A phenylalanine on the face of a helix, with arginines on the next turn, marks the site on this target, a DUF559 domain-containing protein from Caulobacteraceae. The binder is a nanobody, and both chains are numbered sequentially, without an antibody numbering scheme. Every structure and binding effect here is a computational prediction, and none has been measured.

Target sequence: MENTSDTVRNRAKRLRRTMGLSERRLWRLLRANQLDGLHFRRQHPLGPFFLDFYCHAARLVVEVDGGAHSIPGRSEQDRKRDQWLDERGVSTLRLPDHLVENDINGALFEIRRAITTRLGTTEQP

Starting nanobody: QVQLVESGGGLVQAGGSLRLSCAASGFDFSTAPMYWYRQAPGKEREWVAAISSRGRIARYADSVKGRFTISRDNAKNTVYLQMNSLKPEDTAVYYCNVLLIGKDGGLESYWGQGTQVTVSA

Predicted complex (target, then binder):
């Protein structure tokens, strides 16, 4: 039987290895400090949650919603998760999967806007 | 090759207006969101405004909301920043910026050389 620490670590590894195509494409653009010099971590554990792409400098998580392309205000679980994060100073930007797939520039536009709203400035690469 | 050329800067009295232009070439302008940044002396470059590729969505820094308007003309490959009710704290070099996906699939950021805006009290 795996202990809780090992189970969490193993699940994070599996999630990173099995990301969908849209998540992989977005990660390729966020990794290695490519976006304005900011560091993103994928599948970052925070409390009871795993955050798709987390930028600590901006206290921002970017989530790619692969469900039925998200209905705004949909699930109570999402609302409670977002509230829990917000109480700890972490904002959530939820992007529909189809935006990432079909308009990656639009996805980057929303991510960059969210970052600059949180920081007020953007460093040069 | 990507080129961004800003123009329209100058000296203006507080309360005045200016319109900046950024002529873009070397990439598919109609598919790329465009950005304005500014950098005052001794400060880091800060975001001012952003506009989506089709021009339907615009976003602004809190410090310029209600005074600045970003727009674009995709037929002319040009993005604009209309600056009204200018204040001395708007004094800066203004830069046009674009994010593009490079040949290696990574993210590349391109900047113009900037245009100086000076707002006298």
């Amino acid at each position: 039987m795996e202990n809780t620490s090992d189970t969490v670590r193993n699940r994070a590894k599996r999630l990173r290895r099995t990301m969908g195509l849209s998540e992989r494409r977005l990660w390729r653009l966020l990794r290695a400090n490519q976006l304005d010099g900011l560091h993103f971590r994928r599948q970052h554990p925070l409390g009871p949650f795993f955050l798709d792409f987390y930028c600590h400098a901006a206290r921002l998580v970017v989530e790619v919603d692969g469900g039925a392309h998200s209905i705004p205000g949909r699930s109570e679980q999402d609302r409670k998760r977002d509230q829990w994060l917000d109480e700890r100073g972490v904002s959530t930007l939820r992007l529909p999967d189809h935006l990432v797939e079909n308009d990656i520039n639009g996805a980057l536009f929303e991510i960059r806007r969210a970052i600059t709203t949180r920081l007020g400035t953007t460093e040069q690469p | 090759q990507v080129q961004l050329v800003e123009s329209g800067g100058g000296l203006v009295q507080a309360g005045g207006s200016l319109r900046l232009s950024c002529a873009a070439s070397g990439f598919d302008f109609s598919t790329a969101p465009m950005y304005w940044y500014r950098q005052a002396p001794g400060k880091e470059r800060e975001w001012v405004a952003a506009i989506s590729s089709r021009g339907r969505i615009a976003r602004y820094a809190d410090s310029v909301k209600g005074r600045f308007t970003i727009s674009r003309d995709n037929a002319k490959n040009t993005v604009y920043l209309q600056m009204n009710s200018l204040k001395p704290e708007d004094t800066a070099v203004y830069y046009c910026n674009v994010l593009l996906i490079g040949k290696d699939g990574g993210l590349e950021s391109y900047w113009g050389q900037g245009t100086q805006v000076t707002v006298s009290a």

That phenylalanine is target Phe109, and the binder's Pro33, Tyr35, Ala50, Ile57 and Arg59 gather around it. Target Arg112 lies against binder Tyr35 and Leu99 and hydrogen bonds to binder Tyr37 and Asn97. CDR3 reaches across to target Arg28 and Leu29, on another helix, and to Gln34 and Leu35 in the following loop. This nanobody is the initial working design.

Mutating binder Tyr35 to Gln is predicted to impair binding severely. In CDR1, the tyrosine rests against target Phe109 and Arg112, and with glutamine no reliable pose emerges. A flexible amide is likely a poor substitute for a broad ring between an aromatic neighbor and a flat guanidinium group. Tyr35 stays.

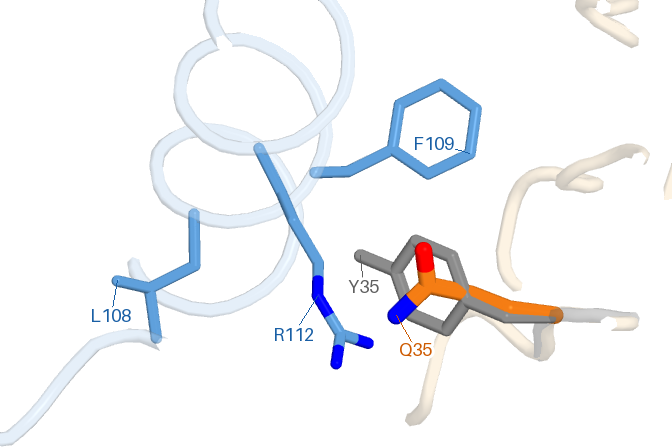
Tyr35 to Gln, overlaid on the earlier pose near target Leu108, Phe109 and Arg112, with the old side chain gray, the new one orange and target residues blue. Only one of the repeated predictions is pictured each time, with dashes for its possible hydrogen bonds; some don't hold up in repeat predictions, and the text doesn't count them.

Given binder Pro33 to Gly together with Arg59 to Leu, the model expects diminished binding. Pro33 in CDR1 contacts target Asn105 and Phe109, while Arg59 in CDR2 contacts Phe109 and sits near the like-charged Arg113. The variant cannot be placed with confidence. Any relief of charge repulsion may be outweighed by losing proline's packing and rigidity, but the effects cannot be separated. Neither mutation is kept.

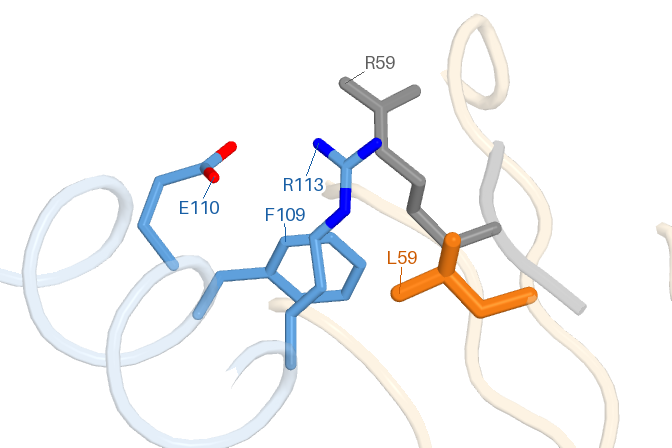
Arg59 to Leu beside target Phe109, Glu110 and Arg113.

The predicted consequence of binder Gly106 to Arg is strengthened binding. The CDR3 glycine only grazes target Leu29 and Gln34, whereas arginine lies against Gln34. It also brings its positive charge near target Arg31, so the added packing, or a less floppy loop, presumably outweighs some repulsion. This variant becomes the working design.

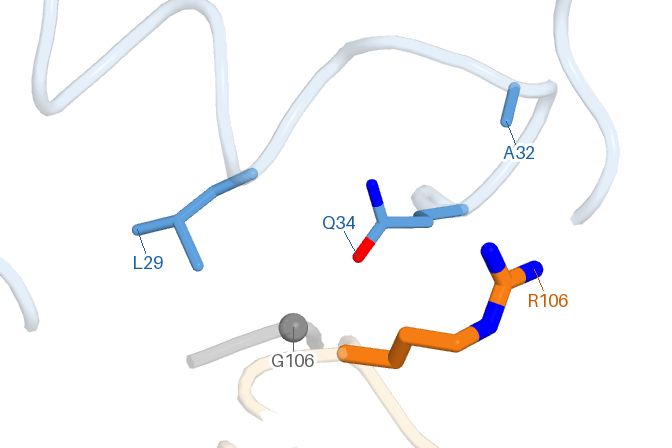
Gly106 to Arg with target Leu29, Ala32 and Gln34.

With binder Ser52 to Gly and Leu107 to Gln, binding is expected to fall far below that of the working design. Ser52 in CDR2 makes only glancing contact with target Phe109. Leu107 in CDR3 nestles among target Leu29, Gln34, Leu35 and Leu108, and its backbone hydrogen bonds to Gln34. The variant has no dependable pose. A polar amide among those leucines is the likelier cause, though it is not tested alone. Both mutations are dropped.

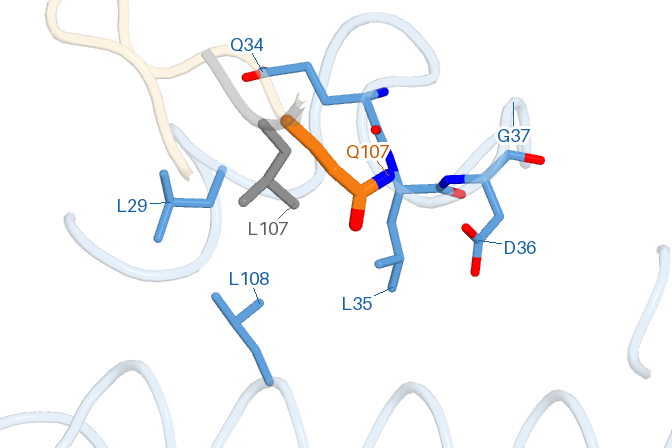
Leu107 to Gln, overlaid on the earlier pose, with target Leu29, Gln34, Leu35 and Leu108.

The binder Leu99 to Asp variant gives a large loss in predicted affinity. This CDR3 leucine lies against target Leu35 and Arg112, and the model finds no convincing placement without it. Aspartate might look like a partner for the arginine, but it removes nonpolar surface and puts a charge near target Leu35 and Asp36, which probably costs more than pairing could repay. Leu99 stays.

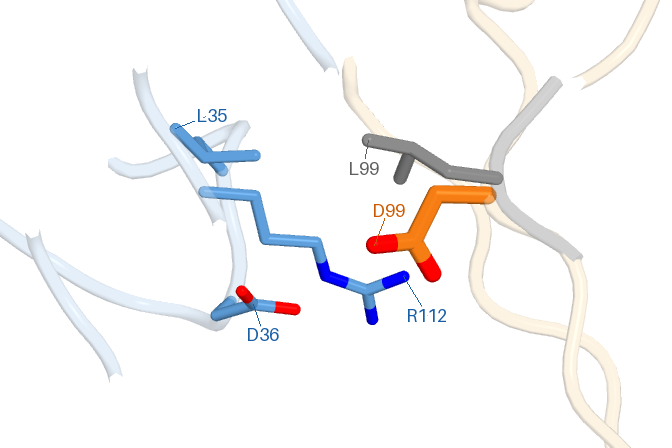
Leu99 to Asp, overlaid on the earlier pose, with target Leu35, Asp36 and Arg112.

Mutating binder Gly105 to Asp is predicted to improve binding. The CDR3 glycine merely brushes target Arg28, Leu29 and Gln34. Aspartate settles against target Arg25 and Leu29 and forms salt bridges with Arg25 and Arg28, a natural match for this basic helix.

Elsewhere, binder Arg106 is no longer close to target Arg31. The framework also engages the target's tail: binder Tyr37 and the Arg45 backbone meet Thr122, although binder Glu44 approaches the like-charged Glu123. The working design now carries Asp105 and Arg106.

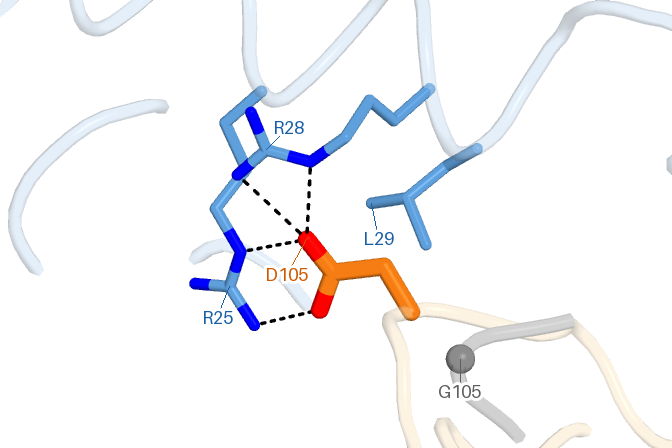
Gly105 to Asp with target Arg25, Arg28 and Leu29.

Given binder Tyr35 to Phe, the model expects essentially unaltered binding. Phenylalanine contacts target Phe109 and Arg112 just as tyrosine does, and the distant approach of binder Glu44 to target Glu123 disappears. Set beside the glutamine result, this suggests that the ring matters and the hydroxyl is dispensable. With no clear gain, the working design keeps Tyr35.

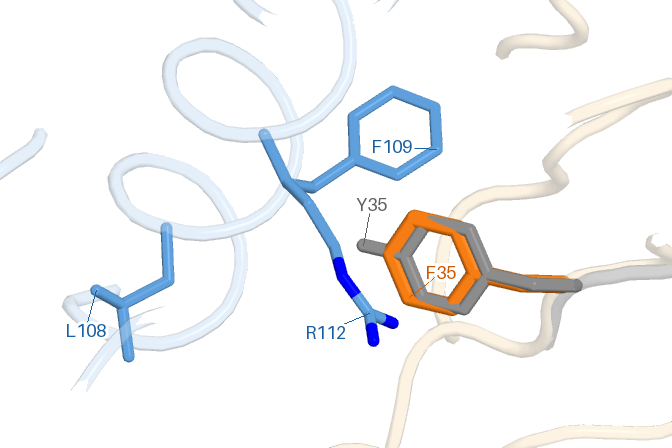
Tyr35 to Phe with target Leu108, Phe109 and Arg112.

The computed consequence of binder Leu107 to Trp is greatly weakened binding. Leucine fits among target Leu29, Leu35 and Leu108, while the tryptophan variant has no trustworthy pose. Hydrophobicity alone appears insufficient, and the indole is probably too bulky for the space. Leu107 is retained.

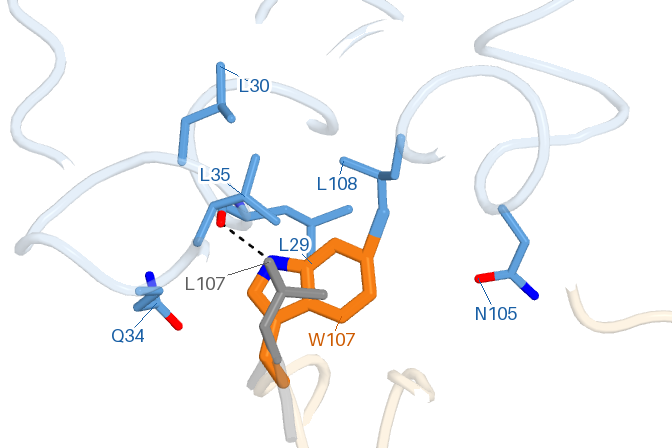
Leu107 to Trp amid target Leu29, Leu30, Gln34, Leu35 and Leu108.

With binder Ile57 to Tyr, binding is expected to decrease relative to the working design. The CDR2 isoleucine sits firmly on target Phe109, but tyrosine hardly reaches that ring. Binder Arg45 and Glu46 also lose their contacts with the target's tail. A compact branched side chain seems to fit here better than another aromatic ring, and Ile57 stays.

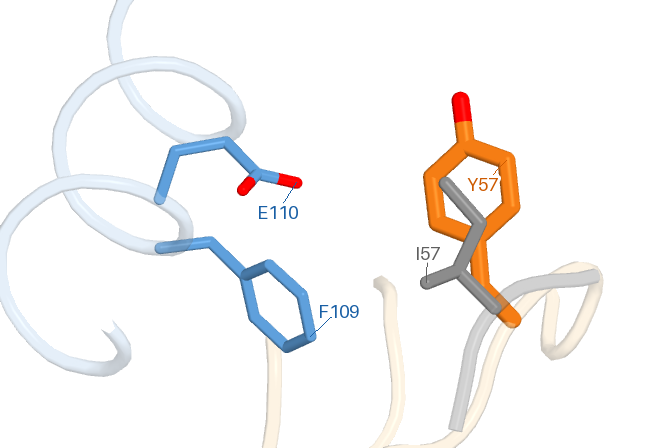
Ile57 to Tyr near target Phe109 and Glu110.

The variant combining binder Ile101 to Trp and Asp105 to Leu shows a steep loss in predicted affinity. Ile101 in CDR3 fills a nonpolar patch formed by target Leu29, Ile104 and Leu108, and Asp105 pairs with target Arg25 and Arg28. No credible pose remains. Tryptophan may crowd the patch and leucine cannot form salt bridges, so either could be responsible. Neither is carried forward.

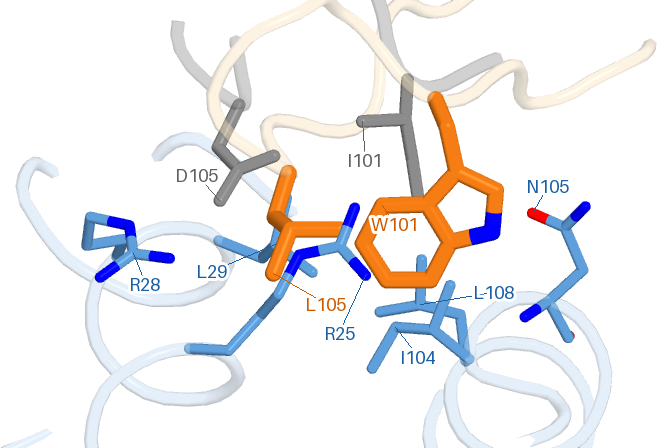
Ile101 to Trp and Asp105 to Leu, overlaid on the earlier pose, with target Arg25, Arg28, Leu29, Ile104 and Leu108.

Mutating binder Asn97 to Tyr and Leu107 to Ile is predicted to impair binding. At position 97 in CDR3, a hydrogen bond to target Arg112 gives way to simple packing. Ile107 keeps the contacts with target Leu29, Gln34 and Leu35, including the backbone hydrogen bond, but does not reach Leu108. Binder Arg45 and Glu46 again let go of the target's tail. Each mutation gives something up, so the blame cannot be assigned, and both are set aside.

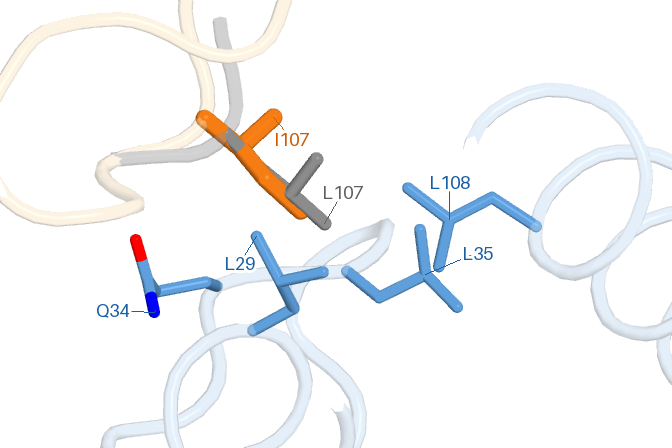
Leu107 to Ile with target Leu29, Gln34, Leu35 and Leu108.

Given binder Asp105 to Ser, the model expects diminished binding. Serine touches target Arg28 but loses the salt bridges and the packing on Arg25 and Leu29. The framework contacts with target Thr122 go as well. Since both glycine and serine fare worse than aspartate, the negative charge is the likely advantage. Asp105 stays.

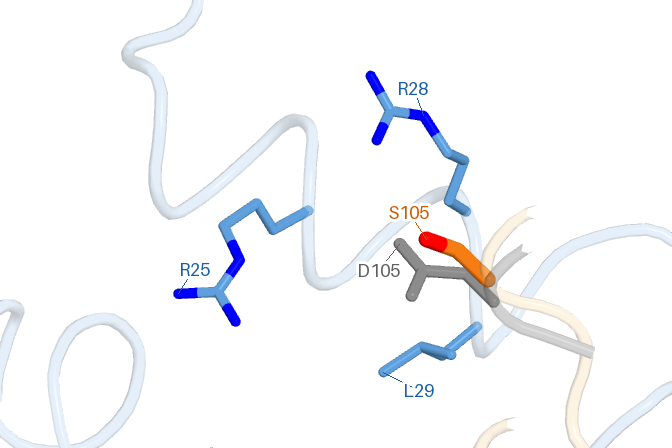
Asp105 to Ser with target Arg25, Arg28 and Leu29.

The predicted consequence of binder Leu107 to Thr is much weaker binding. The model cannot settle on a pose once leucine leaves its place among the target's leucines. Threonine is shorter and partly polar, and probably leaves that space underfilled. The working design is unchanged.

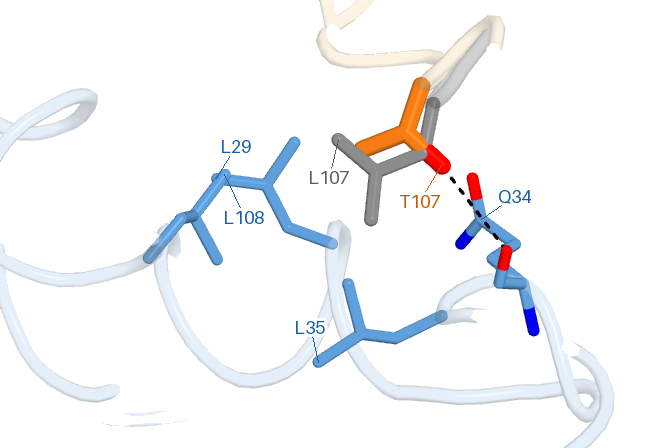
Leu107 to Thr with target Leu29, Gln34, Leu35 and Leu108.

With binder Tyr35 to Met and Leu107 to Pro, binding is expected to drop sharply, and the placement becomes uncertain. Methionine removes the ring that lies against target Phe109 and Arg112. Proline cannot reproduce leucine's reach, and its lack of a backbone NH could disturb the hydrogen bonding to target Gln34. Both positions are sensitive in single mutations, so either change may suffice. Neither is kept.

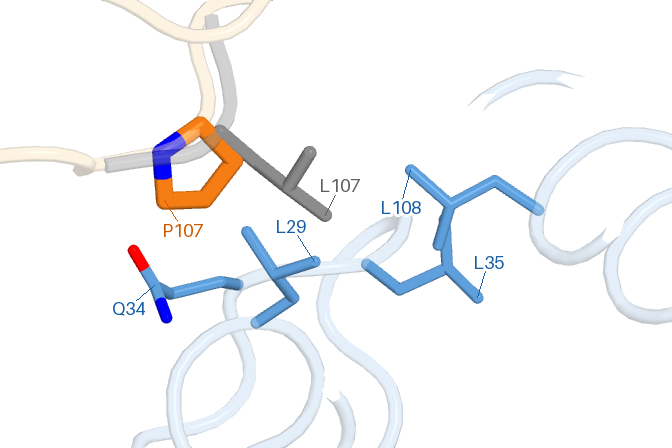
Leu107 to Pro, overlaid on the earlier pose, with target Leu29, Gln34, Leu35 and Leu108.

The binder Leu107 to Tyr variant brings a large loss in predicted affinity. Leucine's snug contacts around target Leu29, Leu35 and Leu108 give way to an unresolved pose. As with tryptophan, a large rigid ring seems not to fit. Together with threonine, this points to a hollow that selects for both size and nonpolar character. Leu107 remains.

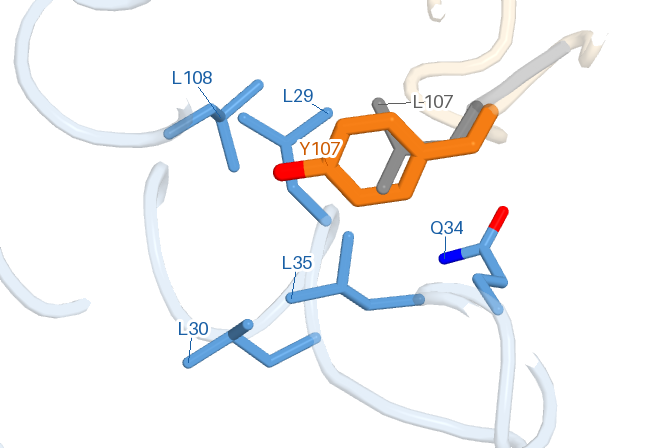
Leu107 to Tyr, overlaid on the earlier pose, with target Leu29, Leu30, Gln34, Leu35 and Leu108.

Mutating binder Ser52 to Ile is predicted to make little difference to binding. Serine skims target Phe109, and isoleucine instead skims target Gly106. Binder Thr31 loses its backbone hydrogen bond to target Asn105, while binder Pro33 and Tyr37 lose contact with target Phe109 and Thr122, respectively. The contacts do not explain why these losses cost so little. The working design keeps Ser52.

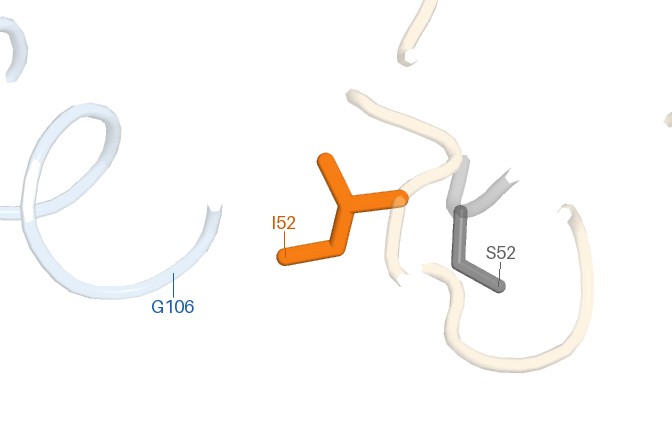
Ser52 to Ile near target Gly106, with the earlier binder overlaid on the new pose.

Given binder Ala50 to Val and Asp105 to Asn, the model expects greatly diminished binding and offers no secure pose. Ala50 in CDR2 lies directly against target Phe109, where valine may be too large. Asparagine keeps roughly the shape of Asp105 but lacks the charge that pairs with target Arg25 and Arg28. Their shares of the loss are unknown, and both mutations are discarded.

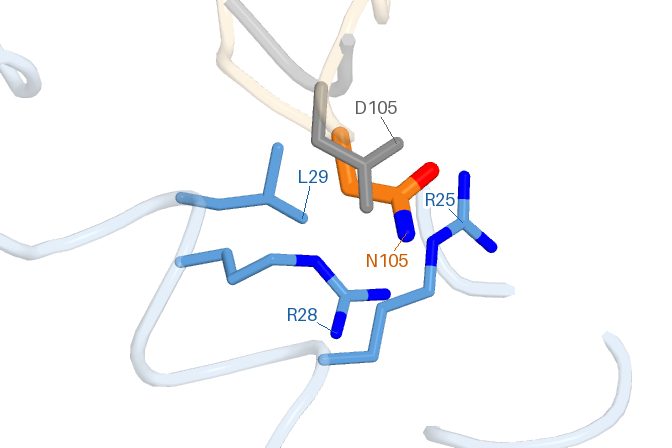
Asp105 to Asn, overlaid on the earlier pose, with target Arg25, Arg28 and Leu29.

The predicted consequence of binder Ala32 to Asn together with Ser109 to Asn is strengthened binding. In CDR1, Ala32 has no consistent target contact, whereas Asn32 hydrogen bonds to target Asn105. In CDR3, Ser109 only grazes target Arg112, whereas Asn109 hydrogen bonds to both Asp36 and Arg112. An amide can donate and accept hydrogen bonds, which suits these oppositely charged neighbors.

Binder Asp105 also gains a backbone hydrogen bond to target Gln34, while binder Glu44 and Arg45 part from the target's tail. The credit belongs to the two mutations jointly, and both enter the working design.

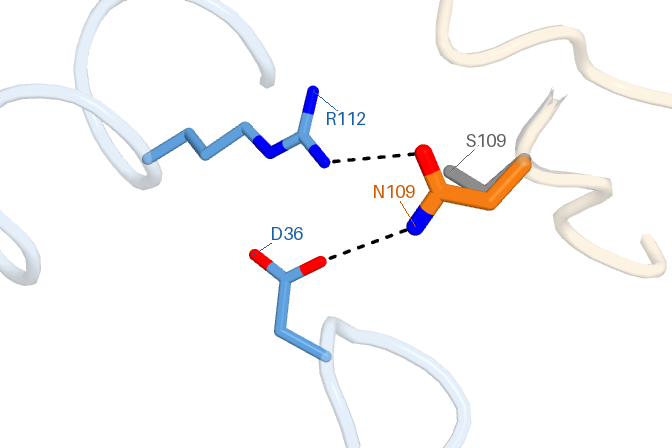
Ser109 to Asn with target Asp36 and Arg112.

This is the best design overall, differing from the start by Ala32 to Asn, Gly105 to Asp, Gly106 to Arg and Ser109 to Asn. It is predicted to bind far better than the starting nanobody, with moderate confidence in the modelled interface.

Final nanobody: QVQLVESGGGLVQAGGSLRLSCAASGFDFSTNPMYWYRQAPGKEREWVAAISSRGRIARYADSVKGRFTISRDNAKNTVYLQMNSLKPEDTAVYYCNVLLIGKDDRLENYWGQGTQVTVSA

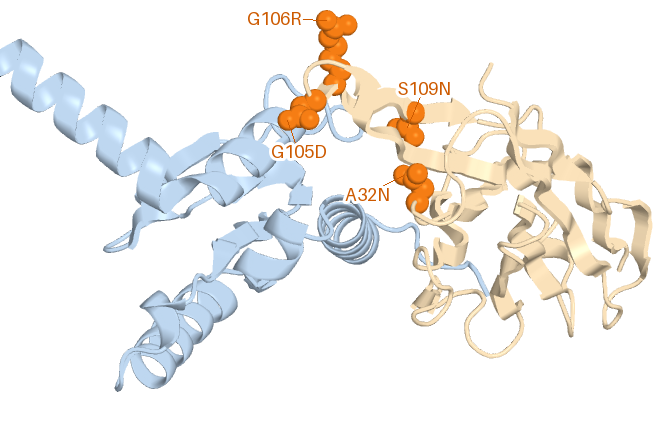
The whole final complex, with the target pale blue, the binder pale orange and the side chains that differ from the start as orange spheres.

The predictions favor a binder that fits closely around target Phe109 and Arg112. That means an aromatic ring, tyrosine or phenylalanine, at binder position 35, a nonpolar leucine at 99 and a compact isoleucine at 57. Binder Pro33, Ala50, Asn97 and Arg59 also seem worth keeping, although they are only changed in combination. The target's patch of Leu29, Leu35, Ile104 and Leu108 favors medium-sized aliphatic side chains, with isoleucine at binder position 101 and, above all, leucine at 107.

Around this core, the predicted gains come from giving small, barely engaged residues something to contact. Aspartate at binder position 105 pairs with target Arg25 and Arg28, and asparagines at 32 and 109, tested together, reach target Asn105, Asp36 and Arg112. Arginine at binder position 106 is favored when introduced, though it has no steady contact in the final model. The changes to avoid are aromatic bulk at binder positions 57 and 107, polar replacements at 35, 99 and 107, and removal of the negative charge at 105.